Client: An isoleucine on a loop between two glutamate-bearing helices marks this site on lipoate--protein ligase. The target sequence is: MRHNAVEFPEVGIVHKSSYKVPGGKLIKVSLEVEDRQISRILITGDFFIHPESTLPEIEENLIGCTLDKDEITEVIQSSLDARNAYPVGFTASDMAHAILKAFD

My starting nanobody is: QVQLQESGGGLVQAGGSLRLSCAASERLDNINLVGWFRQAPGREREFLAQIRLGLDLTYYAESVKDRTTISRDNAKNTVYLEMNNLNADDTGIYFCAARLRGERYSRPPYSYWGQGTQVTVSS

Co-folded model of the target and the binder:
């Protein structure tokens, strides 16, 4: 589980969401977009990923994604697969939904 | 820091194909994302394709996805863009761009850009 204590400096418009996965855990997202691509992202909440280093990798791999749910889901899932990671409380699709919810 | 050099541009006949190279001064293992863009005179720069090198995932702009392929050669530290069935609207300067691994808190998704290579499609 990542703590909510880590934040990035706000330079432009920051999009935020809070999404409780049905039957799962809370996902919070803060992100910025430049030229329709994710330029910064922080994902927090009360979910778990083993190994925990997978979450910073997911955040890094999401930079440059367009705001397309299929692309975002595939990047998250591939990041999990690359580490044989075990997420608890969410799926890649749930996290993608939380990310895009920041634009509702 | 990485330097990028595009090559493979020039004059191409309509209906033909292009194959552009983006040679990097860094090992591709140190690069997270490489993208290809183009810019016609008087127009905004247009995204074409990108590859996430660590995940080997590709993504293409809808307008070109049916005739475009992005690929890599790790031994040459090079990423390629191949585009088929060219027409006059494909004329422009083609750029590659990159994001290194570990570039956290960077505002632009792509921090490093090549100087571009001209592609001119004749009828």
């Amino acid at each position: 589980m990542r703590h909510n204590a880590v934040e990035f400096p706000e330079v432009g418009i920051v999009h935020k969401s809070s999404y409780k996965v049905p039957g799962g855990k809370l996902i919070k997202v803060s992100l910025e977009v430049e030229d329709r691509q994710i330029s910064r992202i922080l994902i927090t909440g009360d979910f778990f990923i083993h190994p925990e280093s997978t979450l910073p990798e997911i955040e890094e791999n999401l930079i440059g994604c367009t705001l397309d749910k299929d692309e975002i889901t595939e990047v998250i899932q591939s990041s999990l697969d690359a580490r044989n990671a075990y997420p608890v409380g969410f799926t890649a699709s749930d996290m993608a939904h939380a990310i895009l919810k920041a634009f509702d | 820091q990485v330097q990028l050099q595009e090559s493979g541009g020039g004059l191409v006949q309509a209906g033909g194909s292009l194959r552009l190279s983006c040679a990097a001064s860094e090992r591709l293992d140190n690069i997270n994302l490489v993208g290809w863009f183009r810019q016609a005179p008087g127009r905004e720069r247009e995204f074409l394709a990108q590859i996430r090198l660590g995940l080997d995932l590709t993504y293409y702009a809808e307008s070109v996805k049916d005739r475009t392929t992005i690929s890599r050669d790790n031994a040459k530290n090079t990423v390629y863009l191949e585009m088929n069935n060219l027409n006059a609207d494909d004329t422009g300067i083609y750029f590659c761009a990159a994001r290194l691994r570990g570039e956290r808190y960077s505002r632009p998704p792509y921090s490093y850009w090549g100087q571009g290579t001209q592609v001119t499609v004749s009828s």

Consultant: That is target Ile63, numbering each chain sequentially rather than by antibody convention. All structures and binding outcomes here are computational estimates, with nothing measured. Changes are always in the binder, and the residues they touch are the target's.

Client: In CDR2, Tyr59 touches target Thr66 and Glu71. In CDR3, Arg107 pairs with Glu32 and Glu34, and Tyr110 grazes Gln37. Could Tyr59Thr, Arg107Leu and Tyr110Ala cost the binder some grip?

Consultant: Yes, the predicted grip loosens. Leu107 rests against Pro9, Val11 and Arg40, while Thr59 and Ala110 make no lasting contact. Losing salt bridges and aromatic surface probably outweighs the new packing. The start remains the parent sequence.

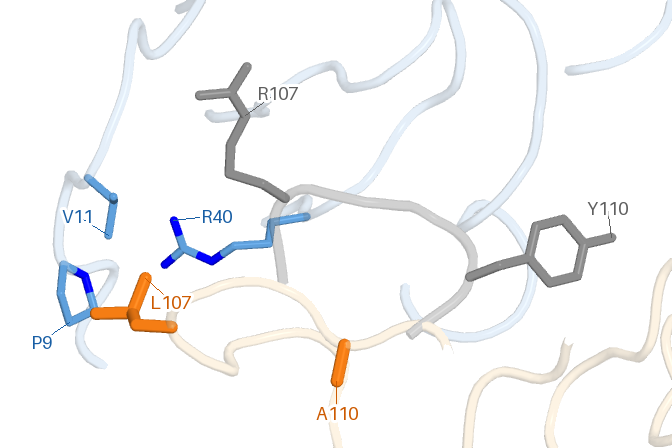
Arg107Leu and Tyr110Ala near target Pro9, Val11 and Arg40, with old side chains gray, new ones orange and target residues blue. Throughout, dashed lines are the polar contacts of just the one model drawn; the description keeps to bonds found in a majority of the models.

Client: Asn32 in CDR1 brushes Glu60, Tyr105 lies against Phe8 and Arg40, and Ser106 skims Ser39. Is binding enhanced by Asn32Leu, Tyr105Asp and Ser106Leu?

Consultant: Yes, predicted binding is enhanced, making this the parent sequence. Leu32 packs against Glu60, Asp105 lets go, and Leu106 still skims Ser39. Binder Arg101 gains a salt bridge to Glu60, so better coverage of that glutamate may explain it.

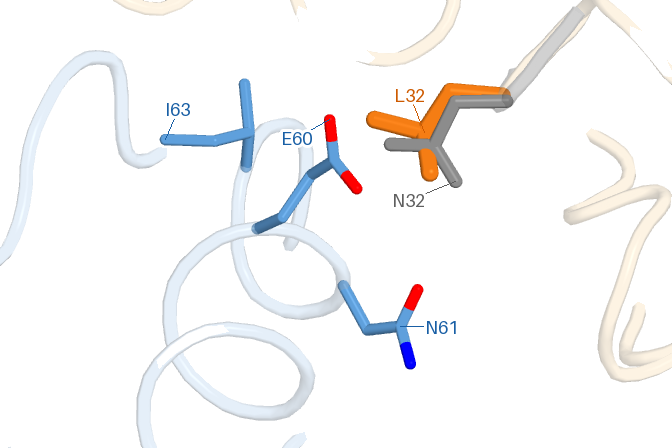
Asn32Leu beside target Glu60, Asn61 and Ile63.

Client: Leu33 grazes Ile63 and Gly64, Leu57 sits on Glu74 and Val75, and Tyr59 on Thr66 and Glu71. Could Leu33Phe, Leu57Phe and Tyr59Gly boost binding?

Consultant: No, they are expected to reduce it sharply. Phe33 presses on the loop and Phe57 reaches Glu71, but Gly59 holds nothing, and binder Gln50 loses its hydrogen bond to Gln37. Added bulk apparently cannot offset stripping position 59.

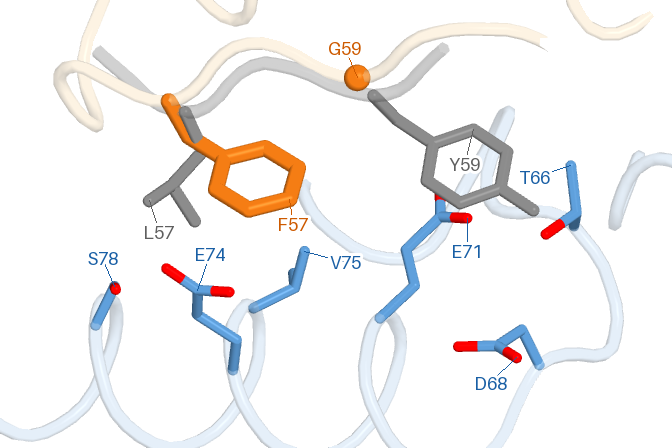
Leu57Phe and Tyr59Gly by target Thr66, Glu71, Glu74 and Val75.

Client: Arg101 pairs with Glu60, Leu106 skims Ser39, and Arg107 touches Val11, Glu32 and Arg40. Is the mutant with Arg101Gly, Leu106Pro and Arg107Glu a downgrade?

Consultant: Yes, a predicted downgrade. Gly101 and Glu107 hardly reach the target, and Pro106 has no stable contact. Two salt bridges vanish, and another acid probably suits this acidic surface poorly.

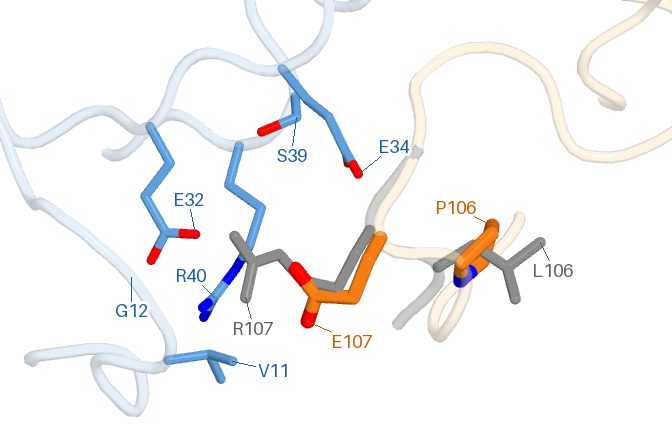
Arg107Glu and Leu106Pro near target Glu32, Glu34, Ser39 and Arg40.

Client: Leu57 and Tyr59 lean on the helix carrying Glu71, while Glu103 brushes Glu60. Say what Leu57Ile, Tyr59Pro and Glu103Asp do to the interaction.

Consultant: They loosen the modelled interaction. Ile57 and Asp103 keep their predecessors' contacts, but Pro59 loses Thr66, and binder Gln50 and Arg101 release Gln37 and Glu60. Proline may also strain the backbone.

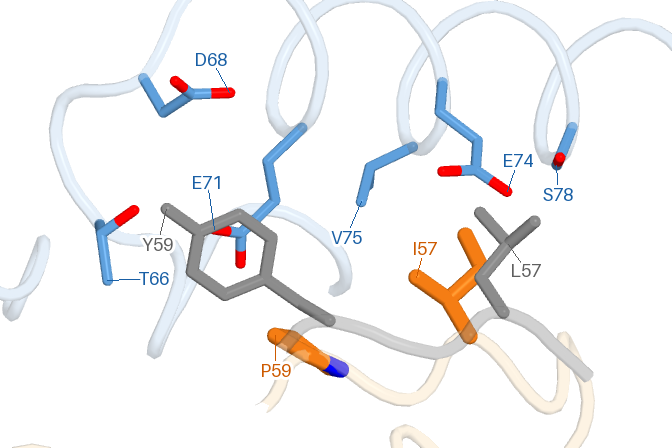
Leu57Ile and Tyr59Pro by target Thr66, Glu71, Glu74 and Val75.

Client: With Leu57 on Glu74 and Val75, Arg101 on Glu60 and Leu106 near Ser39, could Leu57Phe, Arg101Phe and Leu106Met cost some grip?

Consultant: Yes, the computed grip loosens greatly. Phe57 adds Glu71, Phe101 cannot form the salt bridge, and Met106 only skims Ser39. Both Phe57 mutants lose binder Gln50's bond to Gln37, suggesting that the ring shifts CDR2.

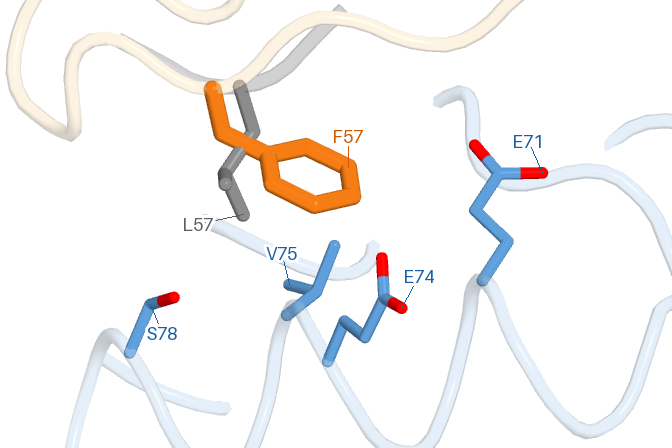
Leu57Phe against target Glu71, Glu74, Val75 and Ser78.

Client: Leu32 covers Glu60, Leu33 grazes Ile63, and Arg52 hydrogen-bonds to the backbone of Asn61 and Ile63. Is binding enhanced by Leu32His, Leu33Thr and Arg52Val?

Consultant: No, predicted binding is greatly diminished. His32 gains a hydrogen bond to Asn61, but Thr33 loses touch and Val52 scarcely reaches Asn61. Valine's short side chain cannot donate hydrogen bonds to backbone carbonyls, plausibly the main loss.

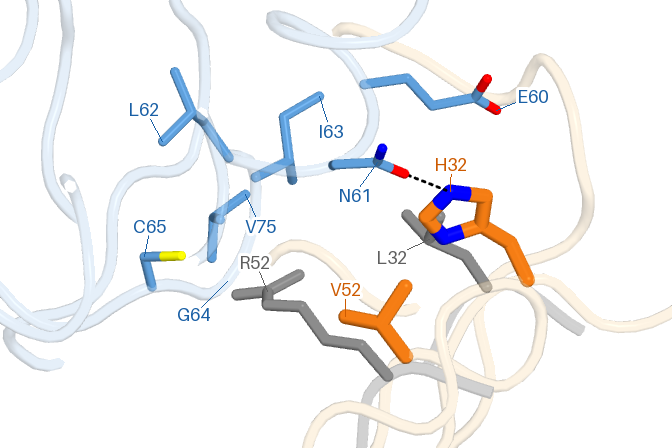
Arg52Val and Leu32His near target Glu60, Asn61 and Ile63.

Client: Leu55 rests on Asn61 and Ser78, Arg101 pairs with Glu60, and Pro109 lies against Glu34 and Ser39. Could Leu55Thr, Arg101Tyr and Pro109His boost binding?

Consultant: No, predicted binding falls steeply. No reliable bound arrangement emerges, so there are no new contacts to interpret. Disturbing three patches at once may be too much.

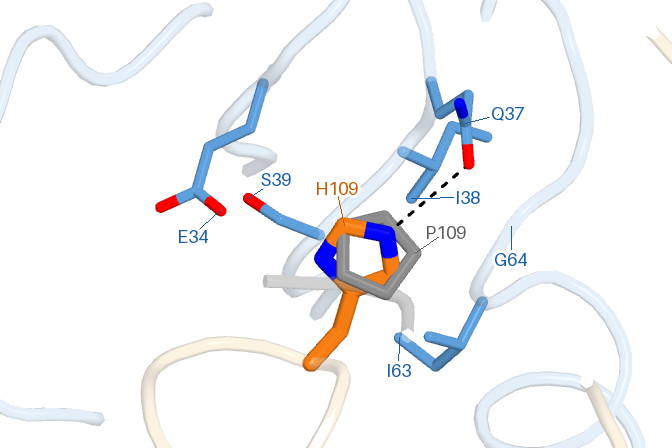
Pro109His with target Glu34, Gln37 and Ser39.

Client: Arg52 holds the Asn61 and Ile63 backbone, Tyr59 covers Thr66 and Glu71, and Arg107 pairs with Glu32 beside Arg40. Are Arg52Lys, Tyr59Asn and Arg107Pro a downgrade?

Consultant: No, a predicted upgrade, and the new parent sequence. Lys52 keeps both backbone bonds and Asn59 touches Glu71. Pro107 makes no lasting contact, but binder Pro108 settles on Ser39 and Leu33 on Ile63, although Arg101 releases Glu60. Proline may stiffen CDR3 while removing repulsion from target Arg40, though no change is isolated.

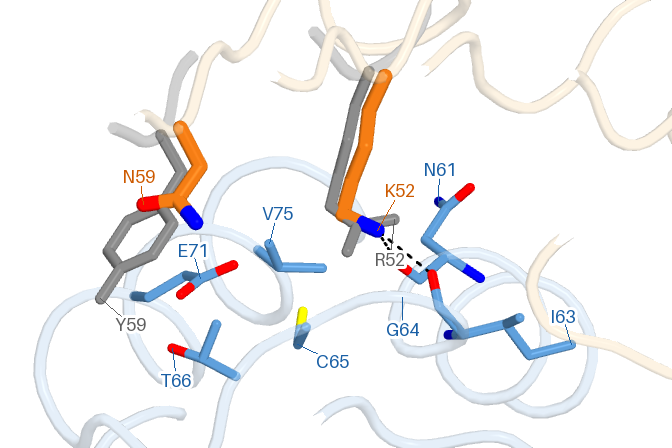
Arg52Lys and Tyr59Asn near target Asn61, Ile63 and Glu71.

Client: Binder Val34 is off the interface, Lys52 holds the target backbone, and Asn59 touches Glu71. Say what Val34Ile, Lys52Arg and Asn59Tyr do.

Consultant: They loosen the predicted interaction. Ile34 stays clear, Arg52 keeps the bonds and Tyr59 regains Thr66. Binder Leu33 and Pro109 slip off Ile63 and Glu34, perhaps because the loops sit differently.

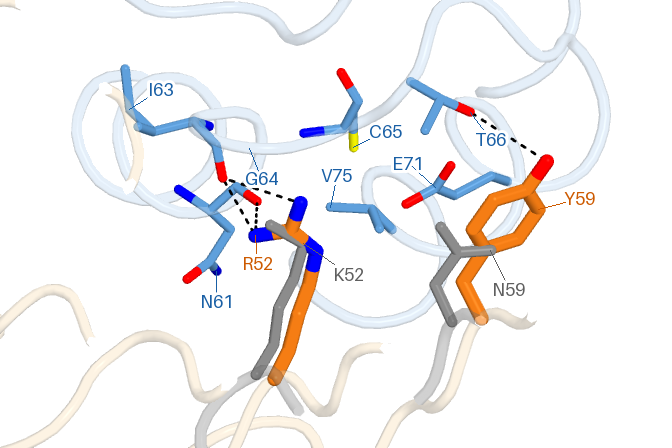
Lys52Arg and Asn59Tyr near target Asn61, Ile63, Thr66 and Glu71.

Client: Asp29 has no partner, Lys52 holds the backbone, and Pro108 lies on Ser39 and Arg40. Could Asp29Glu, Lys52Arg and Pro108Ser cost some grip?

Consultant: No, the computed grip stays about as before, and the parent sequence stands. Glu29 remains free, Arg52 adds a salt bridge to Glu71, and Ser108 hydrogen-bonds to Glu34. Lost packing on target Ile63 and Val75 by binder Leu33 and Leu55 may cancel those gains.

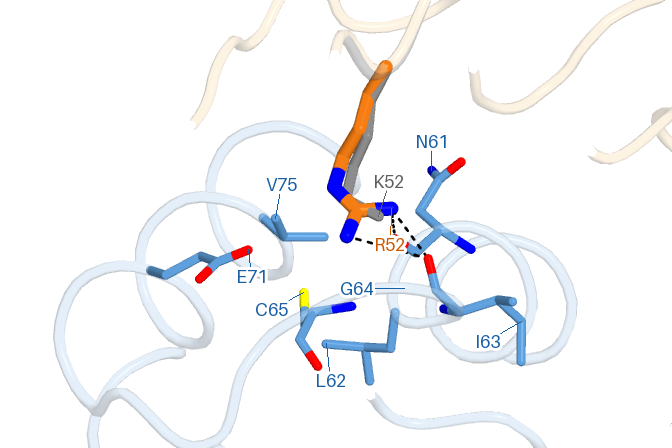
Lys52Arg among target Asn61, Ile63, Cys65 and Glu71.

Client: Again Lys52 holds the backbone, Asn59 meets Glu71, and Pro108 meets Ser39 and Arg40. Is binding enhanced by Lys52Arg, Asn59Tyr and Pro108Val?

Consultant: No, predicted binding is essentially unaltered, so nothing carries forward. Arg52 keeps the bonds, Tyr59 adds Thr66, and Val108 merely brushes Glu34 and Ser39. New hydrogen bonds from binder Gln50 to Gln37 and Glu71 may balance the lost packing.

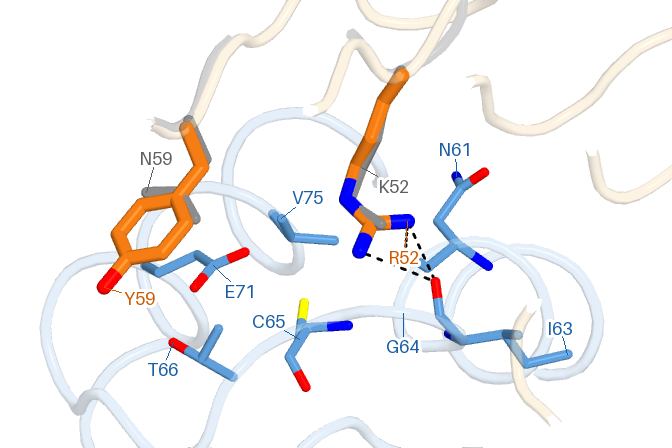
Lys52Arg and Asn59Tyr by target Ile63, Thr66 and Glu71.

Client: Asn59 touches Glu71, Pro108 sits on Ser39 and Arg40, and Tyr110 grazes Gln37. Could Asn59Tyr, Pro108Ser and Tyr110Trp boost binding?

Consultant: Yes, they are expected to, and this becomes the parent sequence. Tyr59 covers Glu71 and Val75 and hydrogen-bonds to Glu74. Ser108 bonds to Glu34, while Trp110 both bonds to and rests on Gln37. Binder Arg101 regains Glu60, and Pro107's backbone bonds to Ser39. Rings that also donate hydrogen bonds plausibly suit this polar surface, but the credit belongs to the combination.

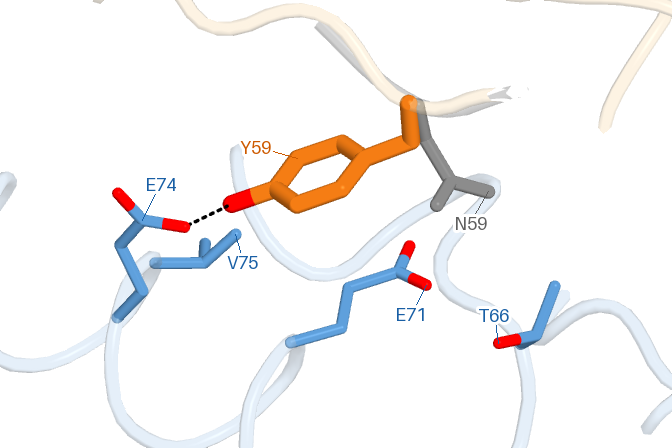
Asn59Tyr against target Glu71, Glu74 and Val75.

Client: Leu32 covers Glu60, Tyr59 spans Glu71, Glu74 and Val75, and Asp105 brushes Phe8 and Arg40. Should Leu32Asn, Tyr59His and Asp105Ala count as a downgrade?

Consultant: Yes, a computed downgrade. Asn32 bonds to Glu60's backbone, but binder Arg101 loses its salt bridge. His59 keeps only Glu71, and Ala105 skims Arg40. The smaller ring probably covers too little of the helix.

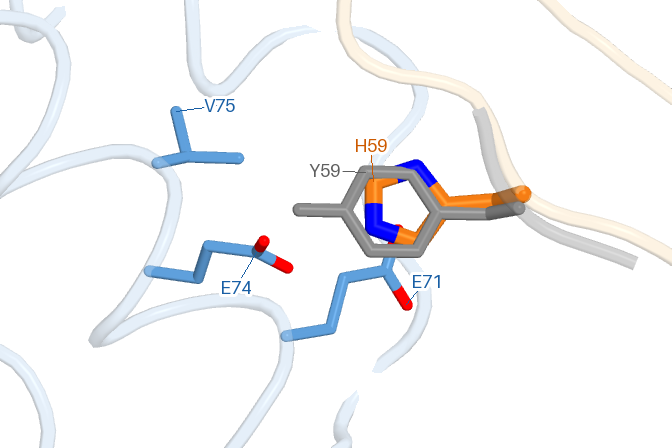
Tyr59His beside target Glu71, Glu74 and Val75.

Client: Leu55 rests on Asn61 and Ser78, Tyr59 on that helix, and Trp110 on Gln37. Say what Leu55Thr, Tyr59Lys and Trp110Tyr do.

Consultant: They loosen the modelled interaction severely. Tyr110 still holds Gln37, and Lys59 forms a salt bridge with Glu71 but leaves Glu74 and Val75. Thr55 loses contact. An exposed charge pair seemingly cannot repay the lost packing.

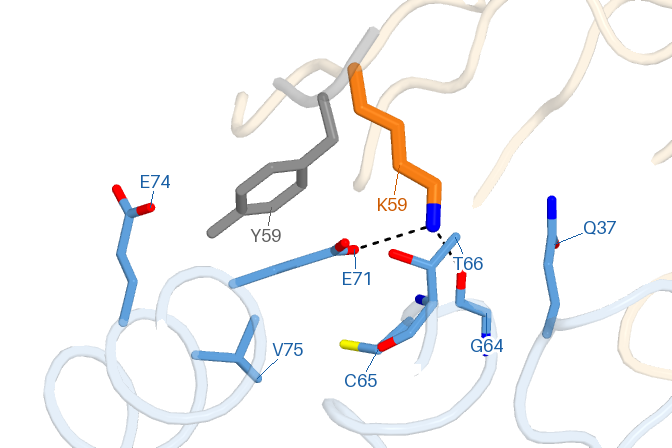
Tyr59Lys near target Gly64, Thr66 and Glu71.

Client: Lys52 bonds to Asn61 and Ile63, Arg101 to Glu60, and Ser108 to Glu34. Could Lys52Val, Arg101Tyr and Ser108Thr cost some grip?

Consultant: Yes, the predicted grip loosens drastically, leaving no trustworthy complex to inspect. Val52 and Tyr101 each appear in earlier heavy losses, consistent with removing positively charged anchors, though their effects cannot be separated.

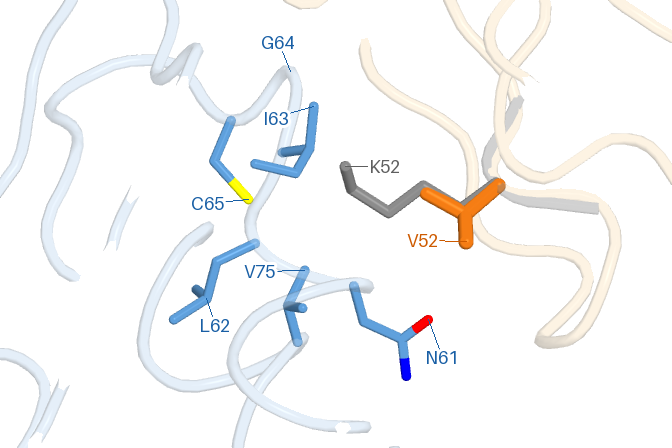
Lys52Val overlaid on the parent sequence's pose, near target Asn61, Ile63 and Val75.

Client: Leu32 covers Glu60, Leu33 covers Ile63, and Lys52 touches Val75 besides the backbone. Is binding enhanced by Leu32Asn, Leu33Met and Lys52Arg?

Consultant: No, computed binding is diminished. Asn32 bonds to Glu60's backbone, Met33 adds Gly64, and Arg52 leaves Val75. Binder Arg101's salt bridge again disappears alongside Asn32, suggesting that leucine serves this patch better.

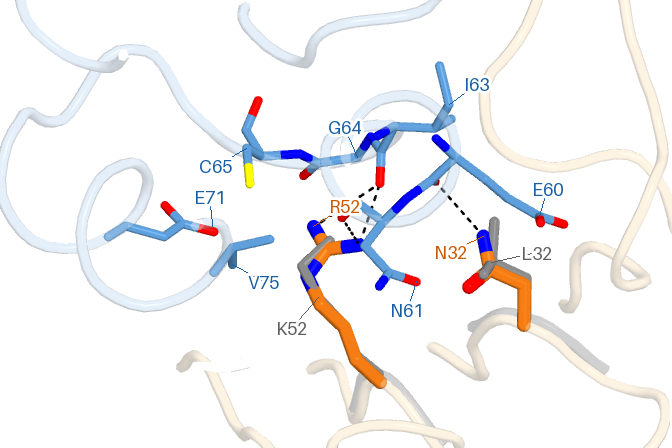
Lys52Arg and Leu32Asn near target Glu60, Asn61, Ile63 and Val75.

Client: Binder Ile31, Asp56 and Arg104 have no regular partners. Could Ile31Phe, Asp56Asn and Arg104Leu boost binding?

Consultant: No, predicted binding stays level, and the parent sequence stands. None of the replacements engages the target, which probably explains it. Binder Arg101 releases Glu60 while Arg99 picks up Ile63.

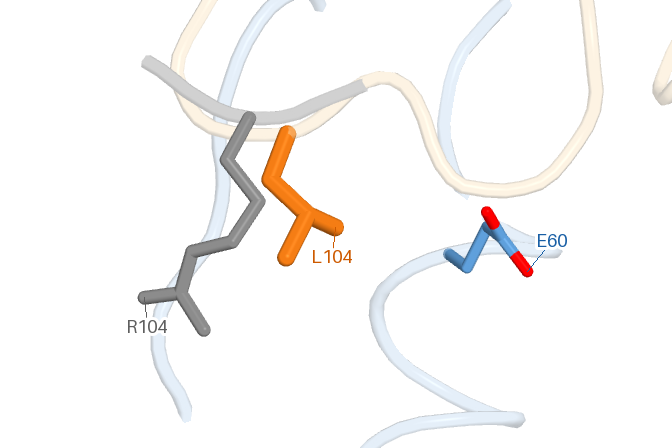
Arg104Leu with target Glu60.

Client: Which design comes out best?

Consultant: The one carrying Asn32Leu, Arg52Lys, Tyr105Asp, Ser106Leu, Arg107Pro, Pro108Ser and Tyr110Trp. It has a confidently modelled interface and is predicted to bind far better than the start: QVQLQESGGGLVQAGGSLRLSCAASERLDNILLVGWFRQAPGREREFLAQIKLGLDLTYYAESVKDRTTISRDNAKNTVYLEMNNLNADDTGIYFCAARLRGERDLPSPWSYWGQGTQVTVSS

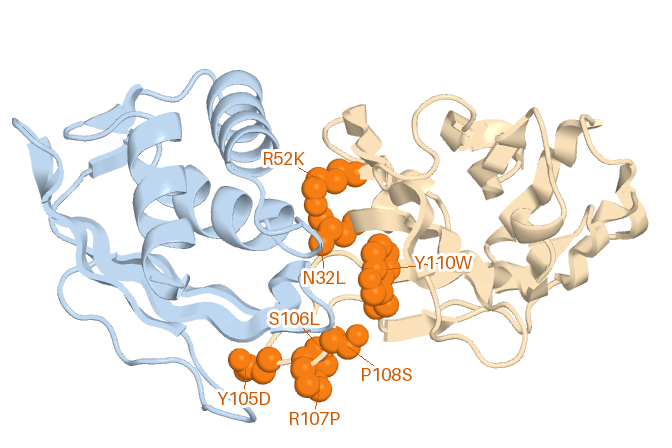
The whole final complex, target pale blue and binder pale orange, with side chains that differ from the start as orange spheres.

Client: What does this target want from a binder?

Consultant: At the centre, the predictions favor a long, positive hydrogen-bond donor at binder position 52, lysine or arginine, reaching the backbone of target Asn61 and Ile63. Beside it, binder Gln50 bonds to Gly64 and Leu33 covers Ile63. Along the target's helices, they favor leucines at 32, 55 and 57 and tyrosine at 59, although asparagine there is tolerated in one combination. Binder Arg101 complements Glu60, but that bridge is not indispensable.

Along the strands, they favor binder Pro107, Ser108, Pro109 and Trp110, combining packing with hydrogen bonds to target Glu34, Gln37 and Ser39.

They disfavor mutants with valine at 52, threonine at 55, phenylalanine at 57, glycine or lysine at 59, or an aromatic at 101. Because the changes come in groups, each preference is an inference.